The target is a NUDIX domain-containing protein from Actinomadura, possibly a single domain of it. The site considered here is built largely from beta strands, with neighbouring loops and helices.

Target sequence: MSSDRTKWTIHGERAVDENRHIRLSVASVELPTGVRFDQYVLRLPRCVMTAVLDEAGENILLIYRHRFIIDRWDWEVPGGYVDPGEDPAAAAVREAEEETGWRPRSVEFLYSFQPMIGSADARQDLYLAYGADLVGEPHADAPPVPPNVISLADRRKKRDEHAG

Starting binder, a 74-residue miniprotein: MIEDLSKEERIKILKNMLENLKEAKKSPWGSKGNKPVYPVPVDSIEEILFMAEMNPAGIPDEEELEELIEELES

This is the structural model for those sequences.
Amino acid sequence: MSSDRTKWTIHGERAVDENRHIRLSVASVELPTGVRFDQYVLRLPRCVMTAVLDEAGENILLIYRHRFIIDRWDWEVPGGYVDPGEDPAAAAVREAEEETGWRPRSVEFLYSFQPMIGSADARQDLYLAYGADLVGEPHADAPPVPPNVISLADRRKKRDEHAG
Amino acid sequence: MIEDLSKEERIKILKNMLENLKEAKKSPWGSKGNKPVYPVPVDSIEEILFMAEMNPAGIPDEEELEELIEELES
């Protein structure tokens, strides 16, 4: 008998502001005890991320970028929002290509999570890819590609020689 | 998976990630957008899953990752 679990009630939700991606609202909430309060809520589009690996699964493609909201440099997998009507797996390929210039050959859904469930509906889906092709031009402010760019296989070989 | 990891296993993964990030940063070889893009060694699926759980907040740079490791060890 599971009848003792109770859930909170949302009596209403009014928009405060929104743009094409983000909806900020205030929800009127009632606890099972009858206590009521208002809470700000964010609702965002589904976001996809892709762990882009080389064929051997030995290296992952990461972006090193500054996040202005927290003034921090982070290592991130490529990702972004799913467009309206877009298949999430297609978005995973598209966002990886757009952000890195590398297009995954295929993607496989791995898992989904919610990073801020107390404040936001901000679903994040992680995809996995083995193998990608460099198809985009480097960004204008990216460092020059070195003359002897090391392939992922060559990078592993050099790492193994150095470590051992 | 992640929920099965002990504190000691988490620290080991974080230290391995830190070492690999430091090494990858020395030899950037491509980028798209306004950020450098790096191939970073990864030694297990557990590392990938750990990165994904950190990713909504970002995987902090090397200095902050060192601070997190120190906190976990204390």

All structures and outcomes here come from computational predictions of the interface, not from measurements. Each mutant is compared with the parent, the best design so far. The first parent has no reliably modelled position on the target, so its contacts are unknown.

## Val37Ala

What does shortening this side chain in the binder's second strand do?

Result: Predicted binding is essentially unchanged, and the binder's placement remains uncertain. The parent stays.

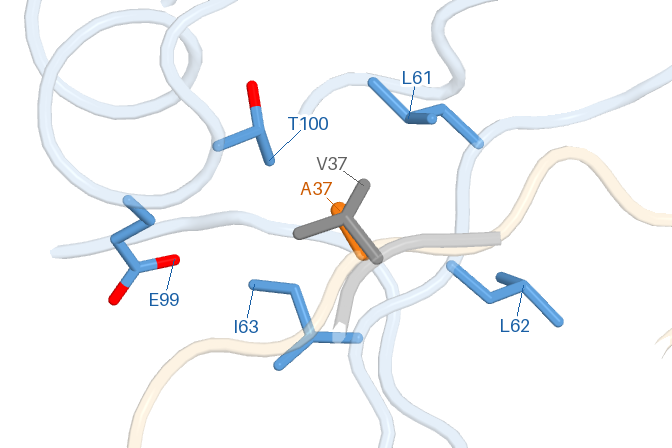
Val37Ala near target Leu61, Ile63 and Thr100, with the old side chain gray, the new one orange and target residues blue. Each close-up shows one of several predicted models, with close polar atoms joined by dashes; some don't hold up in repeat predictions, and the text doesn't count them.

## Tyr38Val

What if the next binder residue trades its ring for a small branched group?

Result: Predicted binding holds level, so the parent stays. Val38 does form a backbone hydrogen bond with target Leu62 and touch Trp75, without evident benefit.

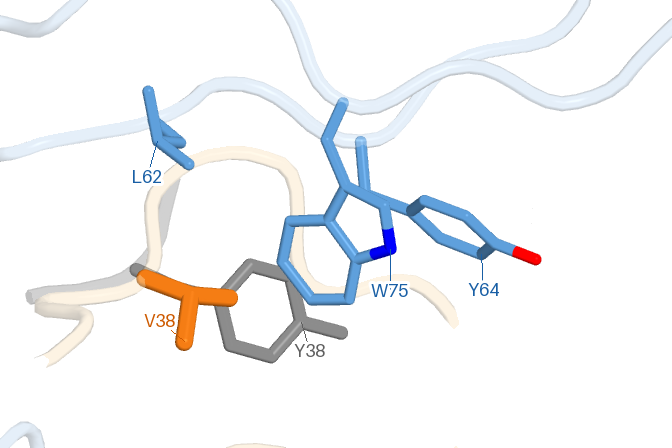
Tyr38Val with target Leu62, Tyr64 and Trp75.

## Asp61Gly

How does removing a negative charge from a binder loop play out?

Result: The swap leaves predicted binding about the same and the docking unresolved. It is dropped.

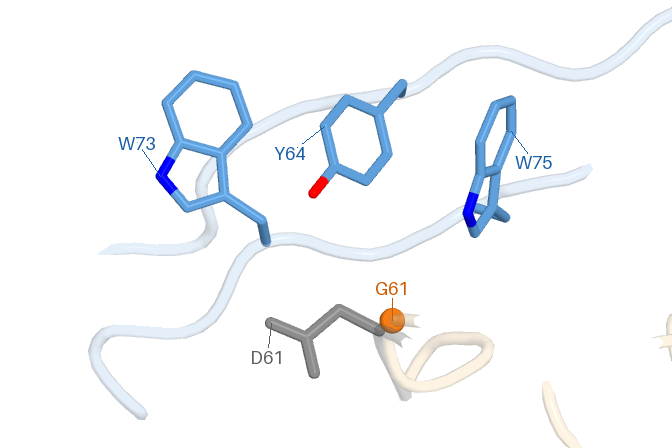
Asp61Gly with target Tyr64, Trp73 and Trp75.

## Gly33Asp

What about adding a negative charge between the binder's strands?

Result: Predicted binding is little changed, again without a dependable placement. Gly33 stays.

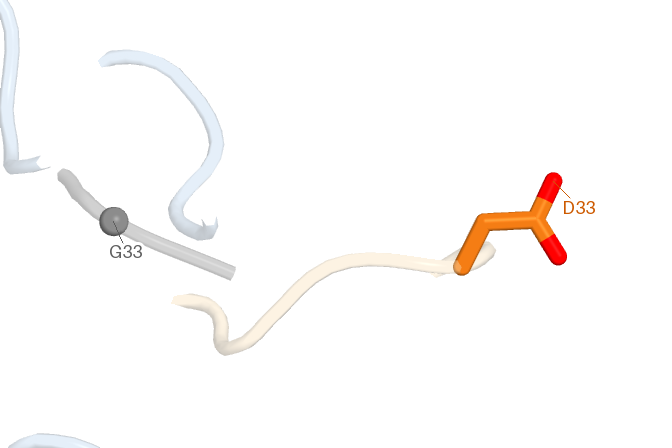
Gly33Asp, with the old binder overlaid on the new pose and no target residue close enough to draw.

## Lys25Tyr/Pro28Leu/Val40Ile/Glu62Ser

What follows from swaps spread across the binder's helices, a loop and its second strand?

Result: This mutant is expected to be a weaker binder and is discarded. No trustworthy contacts explain why.

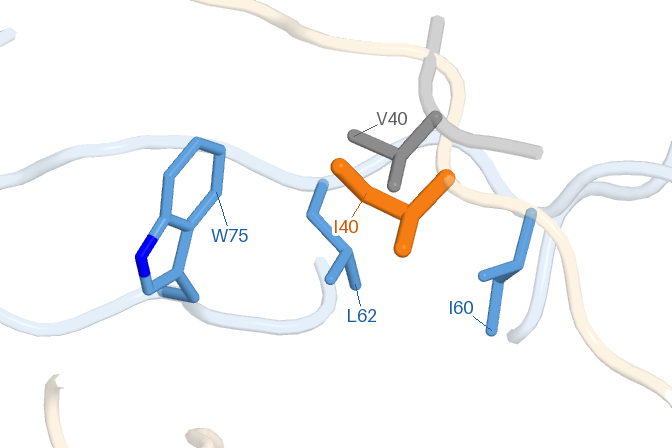
Val40Ile with target Ile60, Leu62 and Trp75.

## Val40Thr

Does a polar side chain of similar shape matter in this binder strand?

Result: Predicted binding is about equal, and Val40 stays. Thr40 pairs its backbone with target Ile60 and rests against Leu62.

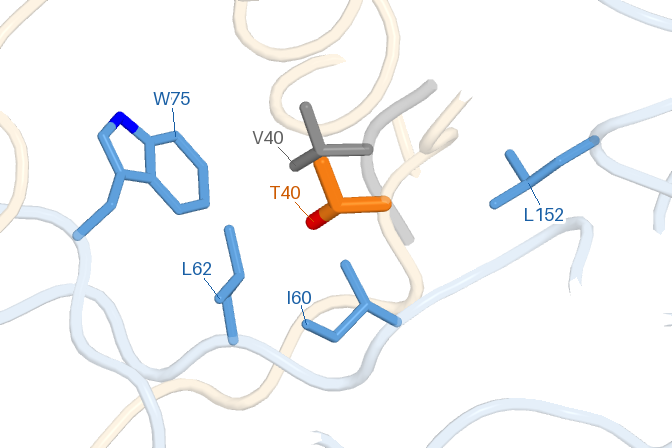
Val40Thr with target Ile60, Leu62 and Trp75.

## Tyr38Asn

How does a small amide fare in place of the binder's tyrosine?

Result: Predicted binding is reduced, and the parent stays. With placement still uncertain, one can only suggest that asparagine suits a strand less well than tyrosine or valine.

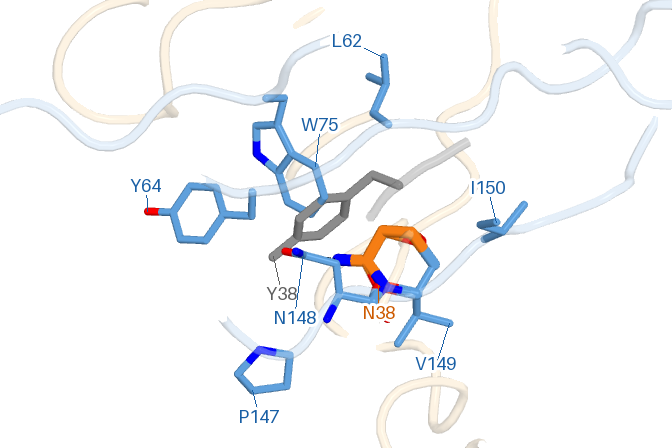
Tyr38Asn with target Leu62, Tyr64 and Trp75.

## Leu21Ile

What does moving a side-chain branch in the binder's first helix do?

Result: Predicted binding is roughly unchanged, although Ile21 touches target Trp75. Leu21 stays.

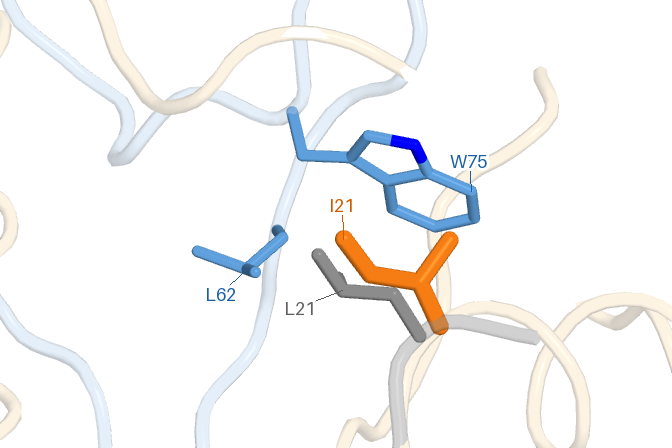
Leu21Ile with target Leu62 and Trp75.

## Pro36Glu

What happens when a proline in the binder's second strand becomes glutamate?

Result: The mutant is expected to be a much stronger binder and becomes the parent. Glu36 lies against target Tyr64 and hydrogen-bonds with it, backbone to backbone. Proline lacks the amide hydrogen used in strand pairing, so freeing the backbone probably matters more than adding charge.

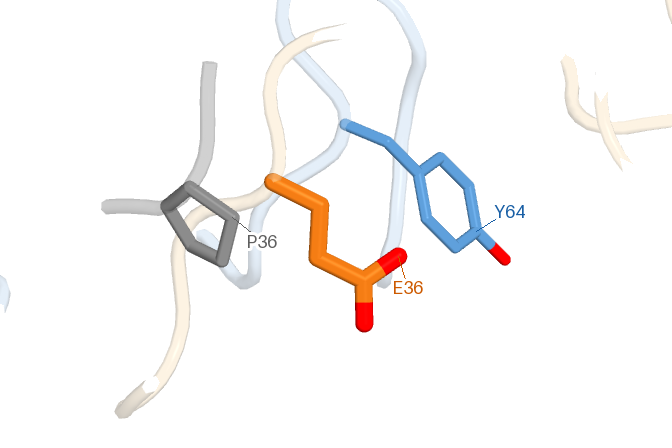
Pro36Glu with target Tyr64.

## Lys25Val/Ser27Trp/Pro39Glu/Ala52Lys

Binder Lys25 hydrogen-bonds to target Tyr64 and also touches Trp75, Pro39 meets Leu152, Ala52 meets Leu126, and Ser27 has no consistent partner. What if all are replaced?

Result: Predicted binding is greatly reduced, and the parent stays. The binder shifts: Val25 only grazes target Arg155, Trp27 meets Trp102, Lys52 meets Met49, and Glu39 approaches the similarly charged Asp54. Binder Met51 also leaves target Ile60 and Leu62. Lost packing and repulsion may both contribute, but no swap is isolated.

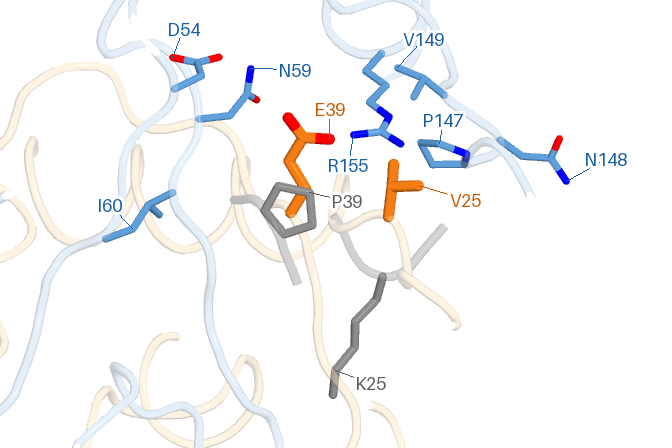
Pro39Glu and Lys25Val with target Asp54, Asn59 and Arg155, the old binder overlaid on the new pose.

## Glu64Ser

In the binder's third helix, Glu64 forms a salt bridge with target Arg72 but sits near the negative Asp74. What does serine do here?

Result: A much weaker binder is expected, so Glu64 stays. Ser64 makes no lasting target contact, suggesting that the salt bridge outweighs any repulsion.

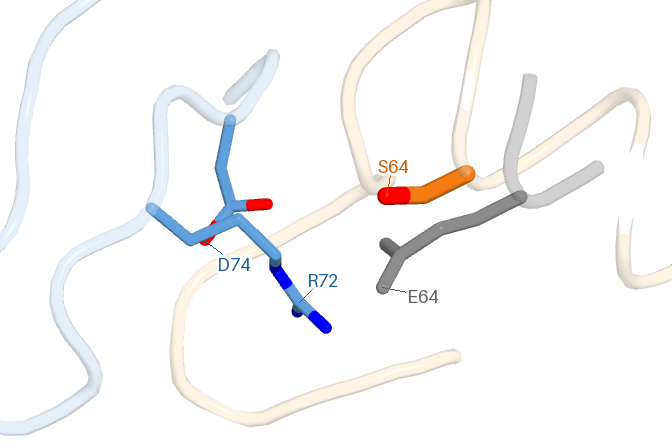
Glu64Ser with target Arg72 and Asp74.

## Asn55Ser

Asn55, in the binder's second helix, touches target Met49 and Val77 and hydrogen-bonds to the Val77 backbone. How does a shorter polar residue compare?

Result: Predicted binding is improved, making this the parent. Ser55 keeps the hydrogen bond, while binder Pro56 now reaches target Met49 and Ile48 reaches Ile60. Binder Ala57 loses its bond to target Arg72, but the smaller side chain may let the helix settle closer.

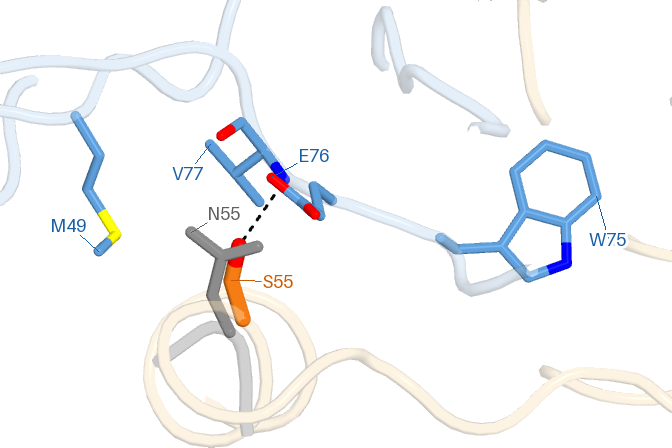
Asn55Ser with target Met49 and Val77.

## Asn34Asp/Leu49Ile/Ile59Met/Glu62Pro

Binder Asn34 hydrogen-bonds to the backbone of target His66, Leu49 touches Tyr111, Ile59 pairs its backbone with Trp75, and Glu62 hydrogen-bonds to Trp75. What does swapping them together do?

Result: Predicted binding falls sharply, and the mutant is dropped. Asp34 forms a salt bridge with target Arg65, Ile49 additionally touches Leu110, and Met59 reaches Leu62 and Glu76. However, both hydrogen-bonding links to Trp75 vanish, and Pro62 contacts nothing consistently. These losses are plausible causes, though the swaps are not separated.

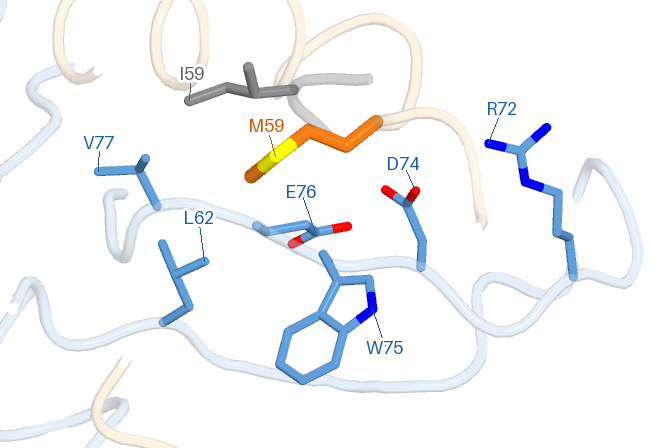
Ile59Met with target Leu62, Trp75 and Glu76.

## Asn34Asp

What if only this binder loop residue, bonded to target His66, is swapped?

Result: Predicted binding is about unchanged, and the parent stays. Asp34 trades His66 for a salt bridge with target Arg65, while binder Lys35 loses its bridge to Glu99. These effects may cancel, and the preceding drop likely involves the other swaps.

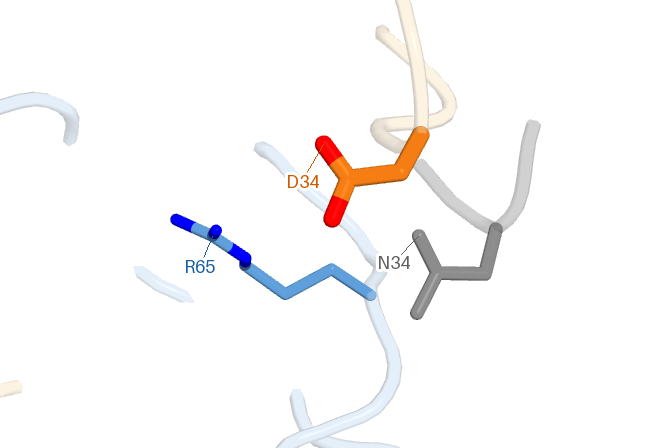
Asn34Asp with target Arg65, the old binder overlaid on the new pose.

## Ser31Lys/Lys32Ile/Asn34Asp/Val37Ile

Binder Ser31 has no regular partner, Lys32 forms a salt bridge with target Glu137, Asn34 bonds to His66, and Val37 touches Leu61, Thr100 and Pro138. What comes of reworking both strands and their loop?

Result: This is expected to be a stronger binder and becomes the parent. Lys31 pairs its backbone with target His139, Ile32 lies against Glu99, Thr100 and Pro138, Asp34 bridges to Arg65, and Ile37 retains only Thr100. Binder Trp29 gains target Leu134 and Pro138. Added pairing and packing may outweigh the lost salt bridges, including binder Lys35's, but no single swap can be credited.

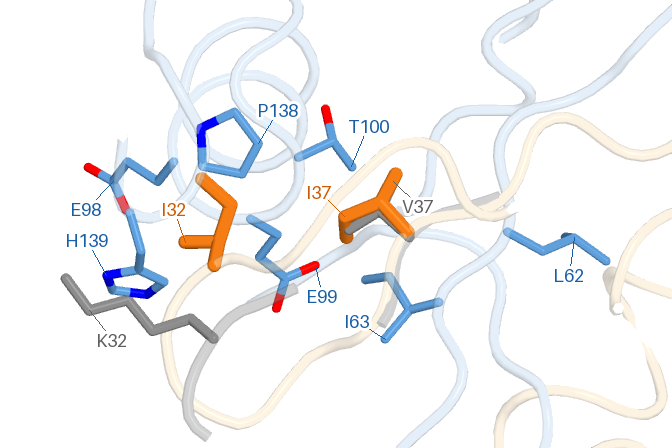
Lys32Ile and Val37Ile with target Glu99, Thr100 and Pro138, the old binder overlaid on the new pose.

## Met51Leu

Met51, in the binder's second helix, rests on target Ile60 and Leu62. Does a branched hydrophobic residue behave differently?

Result: Predicted binding stays about the same, and Met51 is kept. Leu51 touches the same residues, so either shape appears to suit this patch.

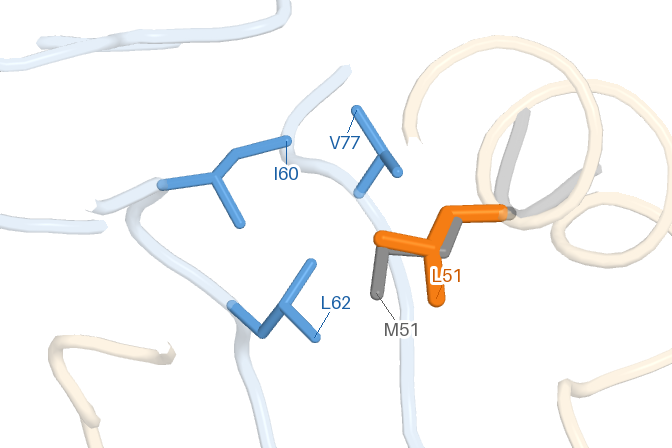
Met51Leu with target Ile60 and Leu62.

## What does this target want from a binder?

The best design overall carries Ser31Lys/Lys32Ile/Asn34Asp/Pro36Glu/Val37Ile/Asn55Ser. Its interface is confidently modelled, and it is expected to be a much stronger binder than the start.

Final sequence: MIEDLSKEERIKILKNMLENLKEAKKSPWGKIGDKEIYPVPVDSIEEILFMAEMSPAGIPDEEELEELIEELES

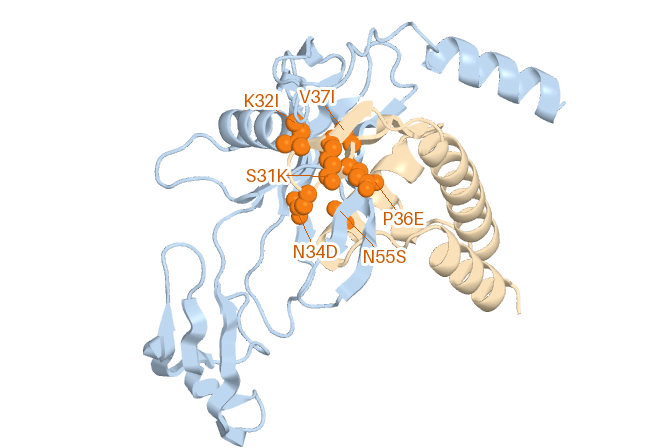
The final complex, with the target pale blue, the binder pale orange and side chains that differ from the start as orange spheres.

The predictions favor backbone pairing along the target's strands. Binder Glu36, Tyr38, Val40 and Val42 pair with target Tyr64, Leu62, Ile60 and Glu58, respectively, while Ile59 pairs with Trp75 and Lys31 with His139.

Among binder side chains, they favor an acid at 64 for target Arg72, a small hydrogen-bonding residue at 55 for Val77, and methionine or leucine at 51 for Ile60 and Leu62. Binder Leu21, Lys25, Tyr38 and Glu62 surround target Trp75, and the hydrophobic Trp29 and Ile32 cover Pro138, though their separate contributions to this interface are untested.

The predictions disfavor proline at binder position 36, asparagine at 38 and serine at 64. Less certainly, since the evidence comes from combined swaps, they discourage an acid at 39, lysine at 52 and breaking the hydrogen bonds to target Trp75.